Engineer: The target is a peptidyl-prolyl cis-trans isomerase from Bacteroidota: MLNINKIYLIAMFLSLVVSACNRSQSDAYNNNHQPDAIKEQLIHANKAVVKTENQQIDDLVNRYGWDMTTTGTGLRYQVVFSKGGPLISEGQKVSMHYSVRLIDGTEVYNSQQMGILTFETGKGQVVAGLEEAILNFRNHDKARVIIPSFLGHGLSGDGDKIPPKATMIYTIEIIYVE

The starting binder is a 67-residue minibinder: NKEMALLILKKALKGAETEEEYEELQKILLKLVEEYGDDDPEFYEDAKKVHREIIKARARLRRKKAQ

Structure prediction before any mutation:
């Protein structure tokens, strides 16, 4: 009710704050110079060099044709197989087979080598992105999860095979929920 | 500026009560991280703290609904 209006006012204010730093206007009165097409090509080329993490994820999802749900945090997930049943809830013990790939396709961890992943949901035992994703799955689901770096190991990485700023792609099979 | 934007987001979080409000706050936080986070590790870490607070608040809301 009133909360939605309050959120929209805050969003509008924050938009103005972010936009204010980039309000340079110089387009109204100049055509002194060289062709705008060369400038546009240079600007376009520079943008193609620097893709955001979200753009890289969107490109990957589109390339593979995956039908994923995107949450407000930027997490993506897809249940590719389900036997049904109740959703996993906070406080449950979950065991799964998994593999973890980086956005370039490099597999960095898998449960065949590292052992089955077991954790209690809601206790901070895994990265925030997996904590969010797991609540959308059921026992015996097979799923994909794309975890942006902010929801994973962040600017530092994990000190091992997950580098700084890494997007992680989980393929999981839930084998036990208690 | 970015510090002010984060403070406003924290204040809005204290007043949020619904899943929709939390979802919107998470979207705004992500945009701030995309705009400012790569070049400012201190801001990035502050944003992660705010994100954890949002996650906790959403978890509390979901527990109440499960009752």
């Amino acid at each position: 009710m009133l909360n939605i209006n309050k959120i929209y006012l805050i969003a509008m204010f924050l938009s103005l704050v972010v936009s204010a730093c980039n309000r340079s206007q110089s387009d109204a009165y100049n055509n002194n110079h060289q062709p705008d097409a060369i400038k546009e090509q240079l600007i376009h080329a520079n943008k193609a060099v620097v893709k955001t993490e979200n753009q890289q994820i969107d490109d990957l999802v589109n390339r593979y044709g995956w039908d994923m749900t995107t949450t407000g945090t930027g997490l993506r997930y897809q249940v590719v197989f389900s036997k049904g049943g109740p959703l996993i809830s906070e406080g449950q013990k979950v065991s799964m087979h998994y593999s973890v790939r980086l956005i370039d396709g490099t597999e960095v961890y898998n449960s065949q080598q590292m052992g089955i992943l077991t954790f209690e949901t809601g206790k901070g035992q895994v990265v925030a992105g997996l904590e969010e994703a797991i609540l959308n799955f059921r026992n015996h689901d097979k799923a994909r999860v794309i975890i942006p770096s902010f929801l994973g190991h962040g600017l530092s990485g994990d000190g091992d095979k997950i580098p700084p700023k890494a997007t992680m792609i989980y393929t999981i099979e839930i084998i036990y929920v208690e | 500026n970015k510090e002010m934007a984060l403070l406003i987001l924290k204040k809005a979080l204290k007043g949020a009560e619904t899943e929709e409000e939390y979802e919107e706050l998470q979207k705004i936080l992500l945009k701030l991280v995309e705009e400012y986070g790569d070049d400012d590790p201190e801001f990035y870490e502050d944003a992660k703290k705010v994100h954890r607070e949002i996650i906790k608040a959403r978890a509390r809301l979901r527990r109440k609904k499960a009752q």

Where do they meet?

Analyst: Binder helix 2 lies against the target's Gly72–Thr73 loop. The binder's Val33, Tyr44, Ala47, Lys48 and His51 gather around target Phe150, its Ile8 touches target Phe13, and its Arg63 pairs with target Glu90. All structures and binding effects here are computed estimates that would need confirming by experiment.

Engineer: Each round mutates the binder and is compared with the reference, the best design so far. Does leucine 29 to methionine weaken or strengthen binding?

Analyst: It weakens predicted binding. Leu29, in helix 2, only grazes target Phe150. Methionine is also hydrophobic but more flexible, and the variant has no reliable pose to explain the loss.

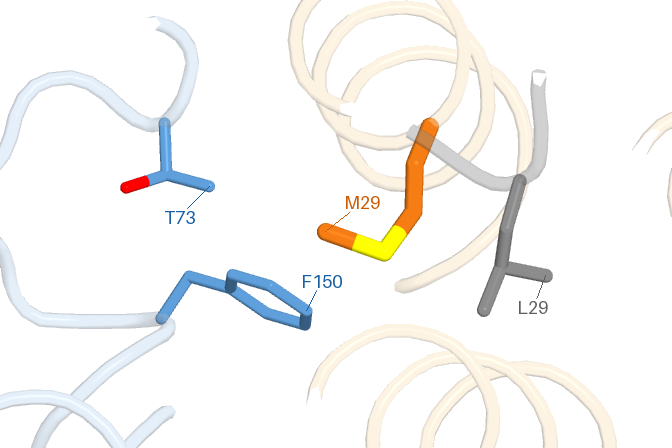
Leucine 29 to methionine near target Thr73 and Phe150, with the old side chain gray, the new one orange and target residues blue. Here and below, any dashes link polar atoms that lie close in one sampled model; the text goes by what most predictions agree on, which may be fewer bonds.

Engineer: Could leucine 30 to glutamate, with valine 33 to glutamine, give a tighter hold?

Analyst: No, a looser hold is predicted. Leu30 brushes the target's Gly72–Gly74 loop, and Val33 rests on target Phe150. The new pose is uncertain, but polar groups may suit this nonpolar patch poorly.

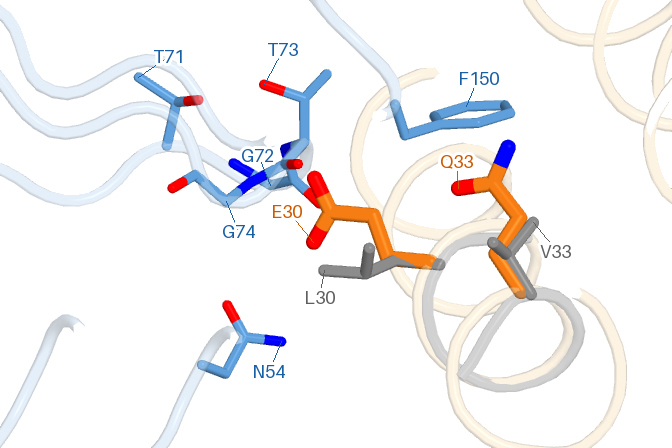
Leucine 30 to glutamate and valine 33 to glutamine, overlaid on the reference pose near target Thr73 and Phe150.

Engineer: What do asparagine 1 to leucine and glutamate 23 to leucine do to the strength of the complex?

Analyst: They weaken it in the model, leaving the pose unresolved. Asn1, at the binder's tip, has no lasting contact. Glu23 hydrogen-bonds to the backbone of target Gly72, which a leucine side chain cannot do, so that may be the cost.

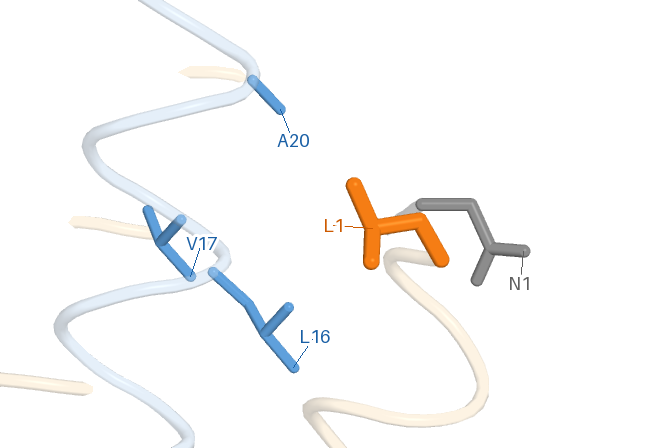
Asparagine 1 to leucine near target Leu16, Val17 and Ala20.

Engineer: Do leucine 30 to glutamate and leucine 32 to tyrosine weaken or strengthen binding?

Analyst: Predicted binding weakens, with no dependable pose. Leu32, in helix 2, makes no consistent target contact. Glu30 has now appeared in two losing pairs, which casts suspicion on a charge there without isolating it.

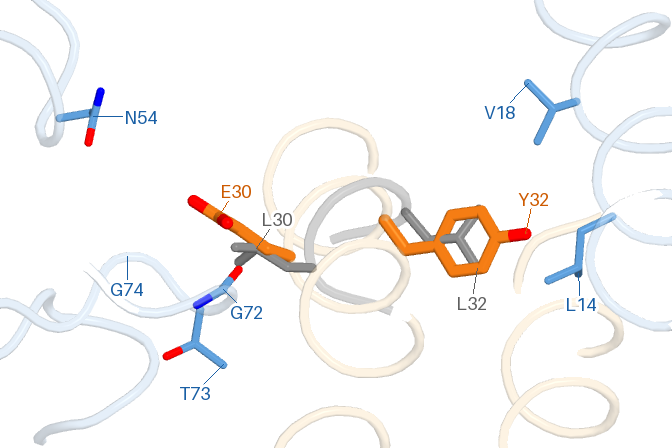
Leucine 30 to glutamate and leucine 32 to tyrosine near target Leu14, Asn54 and Thr73.

Engineer: Could asparagine 1 to valine, plus glutamine 26 to tyrosine, tighten the hold?

Analyst: No, the computed hold is looser. Asn1 has no stable contact to lose, whereas Gln26 lies against target Thr73. An aromatic ring might crowd that loop, but the pose is too uncertain to tell.

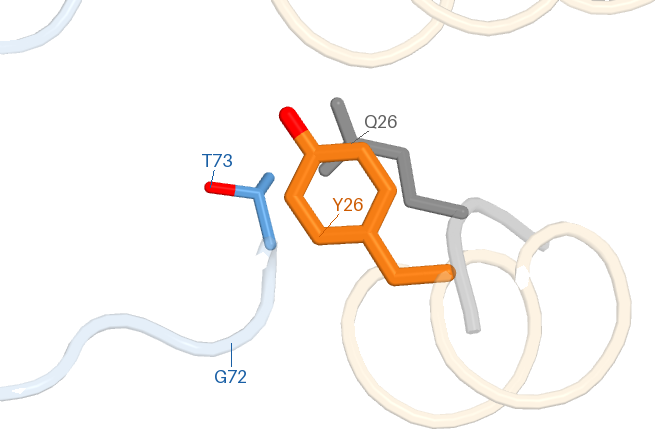
Glutamine 26 to tyrosine near target Gly72 and Thr73.

Engineer: How do alanine 5 to asparagine and leucine 29 to arginine affect the complex's strength?

Analyst: They are expected to weaken it, and no clear pose emerges. Ala5, in helix 1, has no regular target contact. Asparagine favors helices less, and arginine puts a charge near target Phe150; either could contribute.

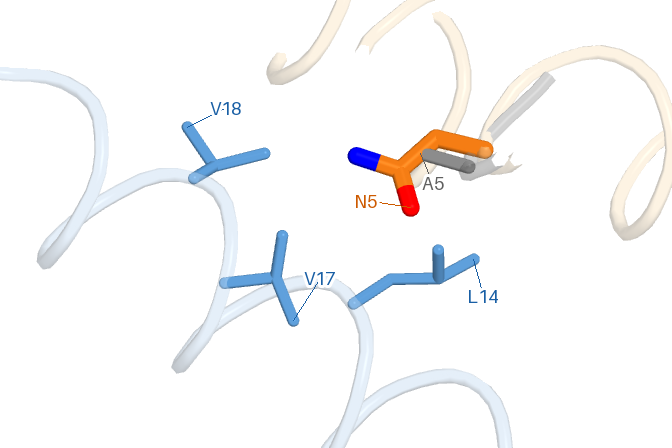
Alanine 5 to asparagine near target Leu14, Val17 and Val18.

Engineer: Does leucine 30 to isoleucine weaken or strengthen binding?

Analyst: It greatly strengthens predicted binding and becomes the reference. Where leucine skims the target loop, Ile30 nestles against target Thr73 and Phe150. The pose shifts: binder Lys48 gains a hydrogen bond to Phe150's backbone, while binder His51 leaves target Leu151. Both isomers are hydrophobic, so shape probably makes the difference.

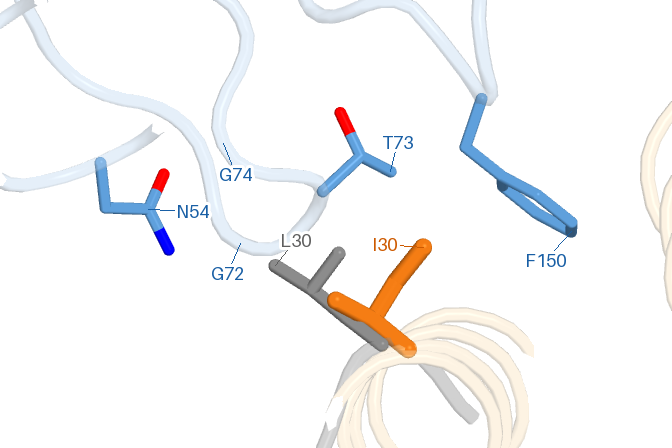
Leucine 30 to isoleucine near target Gly72, Thr73 and Phe150.

Engineer: Could glutamine 26 to lysine give a tighter hold?

Analyst: No, a far looser one is predicted. Glutamine's contact with target Thr73 gives way to an unreliable pose, so the contacts offer no explanation.

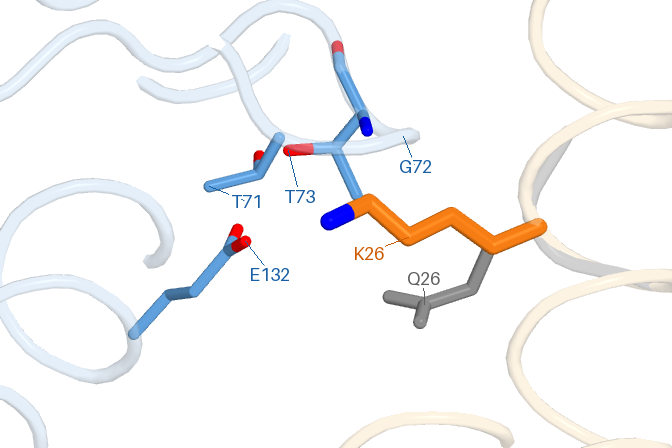
Glutamine 26 to lysine, overlaid on the reference pose near target Thr73 and Glu132.

Engineer: What does glutamine 26 to lysine do to the complex alongside arginine 58 to glutamine?

Analyst: The pair strengthens it in the model, and both carry forward. Lys26 keeps the contact with target Thr73, adds Gly72 and forms a salt bridge with Glu132. In the shifted pose, binder Glu23 regains its bond to Gly72, and binder His51 trades target Phe150 for Ala128 and a hydrogen bond to Glu132. The binder's Glu34 and Lys48 lose hydrogen bonds to target Asn54 and Phe150.

Only Gln58 separates this from the previous round, so it matters. Yet neither residue at this helix 3 position reliably touches the target, leaving its effect unexplained.

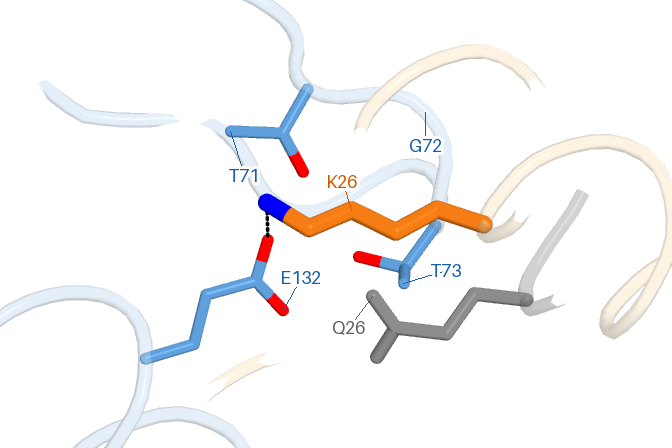
Glutamine 26 to lysine near target Gly72, Thr73 and Glu132.

Engineer: Does isoleucine 28 to methionine weaken or strengthen binding?

Analyst: Neither; predicted binding is steady, and Ile28 stays. This helix 2 position exchanges target Ile10 and Phe13 for Ala11, apparently one hydrophobic contact surface for another.

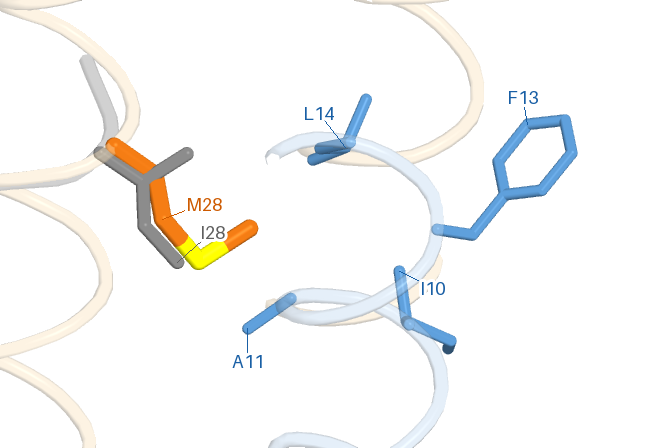
Isoleucine 28 to methionine near target Ile10, Ala11 and Phe13.

Engineer: Could glutamate 23 to leucine, with lysine 26 to serine, tighten the hold?

Analyst: No, the modelled hold is much looser, with no trustworthy pose. Leucine cannot keep the side-chain hydrogen bond to target Gly72, and short, neutral serine cannot form the salt bridge to target Glu132. Either loss could be responsible.

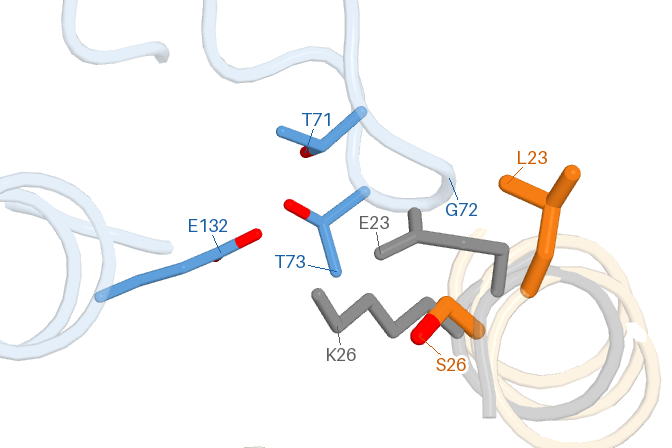
Lysine 26 to serine and glutamate 23 to leucine near target Gly72, Thr73 and Glu132.

Engineer: What do isoleucine 8 to glutamine and histidine 51 to isoleucine do to the complex's strength?

Analyst: They are predicted to strengthen it, and both join the reference. Gln8 touches target Phe13, as isoleucine does. Ile51 gives up histidine's links to target Ala128 and Glu132, keeps Leu151, and adds Thr73 and Phe150. The binder's Arg52 and Ile55 now cover Ala128, with Arg52 also bonding to target Val126's backbone, while binder Lys26 loses its packing against Glu132 but keeps the salt bridge. A fuller hydrophobic cluster is a plausible cause, though neither mutation appears alone.

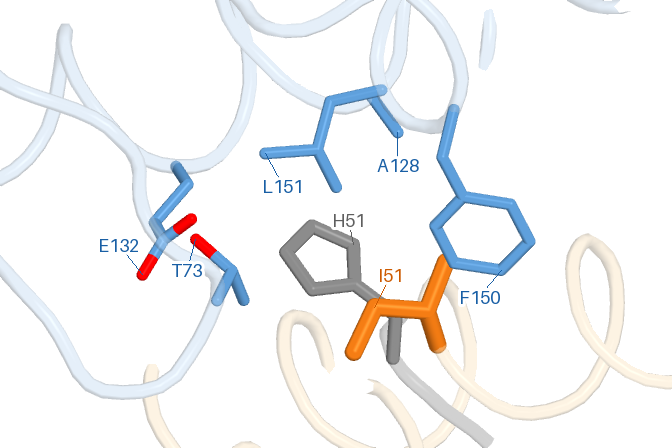
Histidine 51 to isoleucine near target Thr73, Phe150 and Leu151.

Engineer: Does alanine 5 to leucine weaken or strengthen binding?

Analyst: Neither; computed binding is about level, so Ala5 remains. Alanine just reaches target Val17, while leucine settles against both Leu14 and Val17. Extra contact with this hydrophobic helix seems to add little.

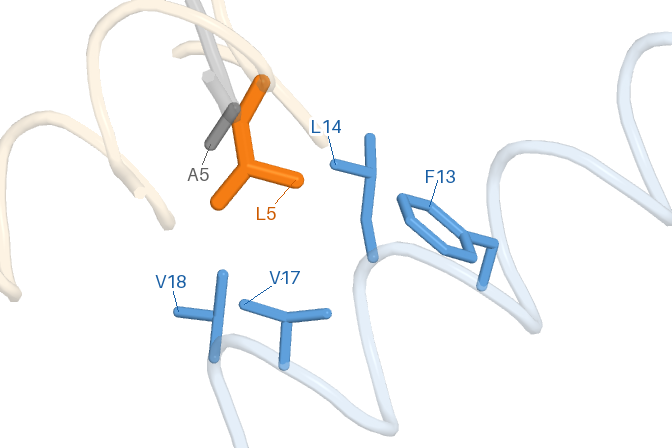
Alanine 5 to leucine near target Leu14 and Val17.

Engineer: Could alanine 5 to tryptophan, plus valine 33 to tyrosine, give a tighter hold?

Analyst: No, a looser hold is expected, so neither is kept. Trp5 spreads across target Ile10, Phe13 and Leu14, and Tyr33 stays on target Phe150. The binder's Ala12 and Glu21 gain contacts with target Leu2 and Ile4, respectively. But binder Lys48 loses its hydrogen bond to target Gly152, and binder Ala59 leaves target Glu90. The bulky rings may disturb the main interface.

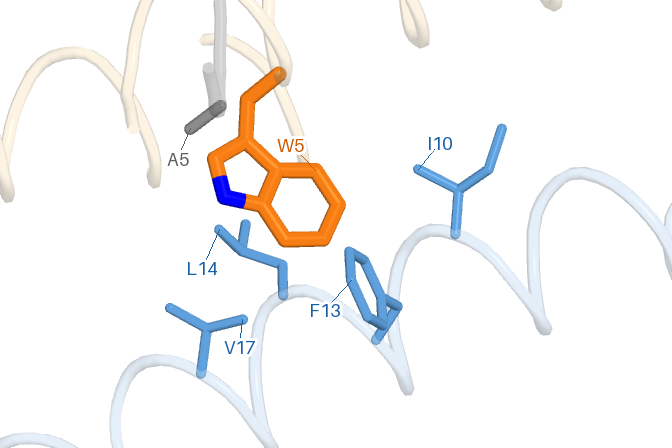
Alanine 5 to tryptophan near target Ile10, Phe13 and Leu14.

Engineer: What does isoleucine 30 to methionine do to the strength of the complex?

Analyst: Nothing notable is predicted, and Ile30 stays. Methionine meets the same target residues, Thr73 and Phe150, which suggests that making those contacts matters more than isoleucine's particular branching.

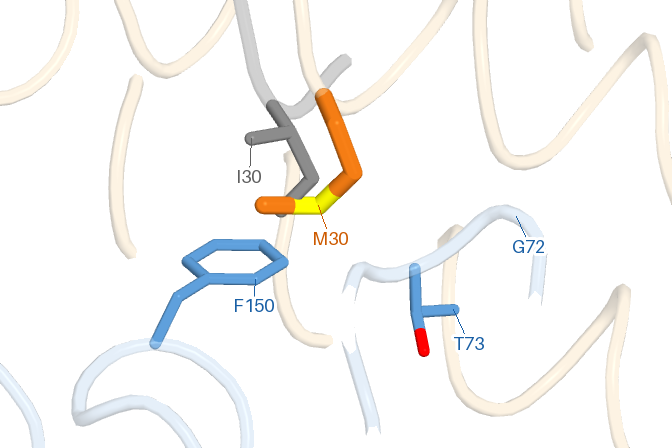
Isoleucine 30 to methionine near target Thr73 and Phe150.

Engineer: Which design comes out best overall?

Analyst: The one carrying Gln8, Lys26, Ile30, Ile51 and Gln58. Its predicted binding is far better than the starting design's, with a confidently modelled interface: NKEMALLQLKKALKGAETEEEYEELKKILIKLVEEYGDDDPEFYEDAKKVIREIIKAQARLRRKKAQ

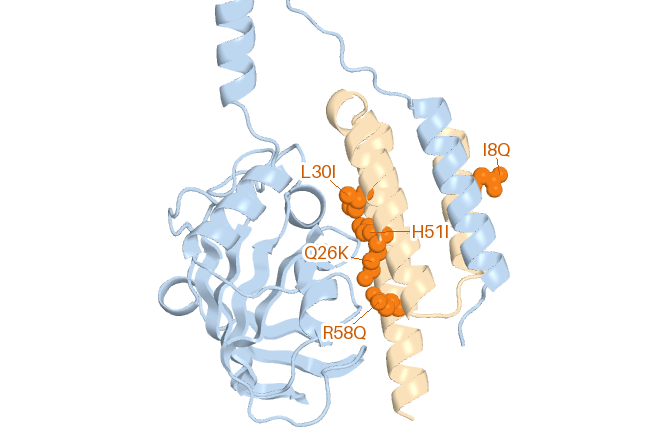
The whole final complex, with the target pale blue, the binder pale orange and side chains that differ from the start as orange spheres.

Engineer: So what does this target want from a binder?

Analyst: The predictions favor a hydrophobic cluster against target Thr73, Phe150 and Leu151. That means isoleucine or methionine rather than leucine at binder position 30, supported by Val33, Tyr44, Ala47 and Ile51.

Around it, the best model places polar partners. The binder's Glu23, Lys48 and Arg52 bond to the target backbone at Gly72, Gly152 and Val126, its Arg62 bonds to target Leu135 and Asn136, and its Arg63 pairs with target Glu90. Binder Lys26 pairs with target Glu132, but is favored only alongside Gln58.

The predictions argue against methionine at binder position 29. Less certainly, since these come in pairs, they disfavor glutamate at 30, leucine at 23, serine or tyrosine at 26, and large rings at 5 and 33 together. Changing the hydrophobic contacts with the target's N-terminal helix brings no clear predicted gain.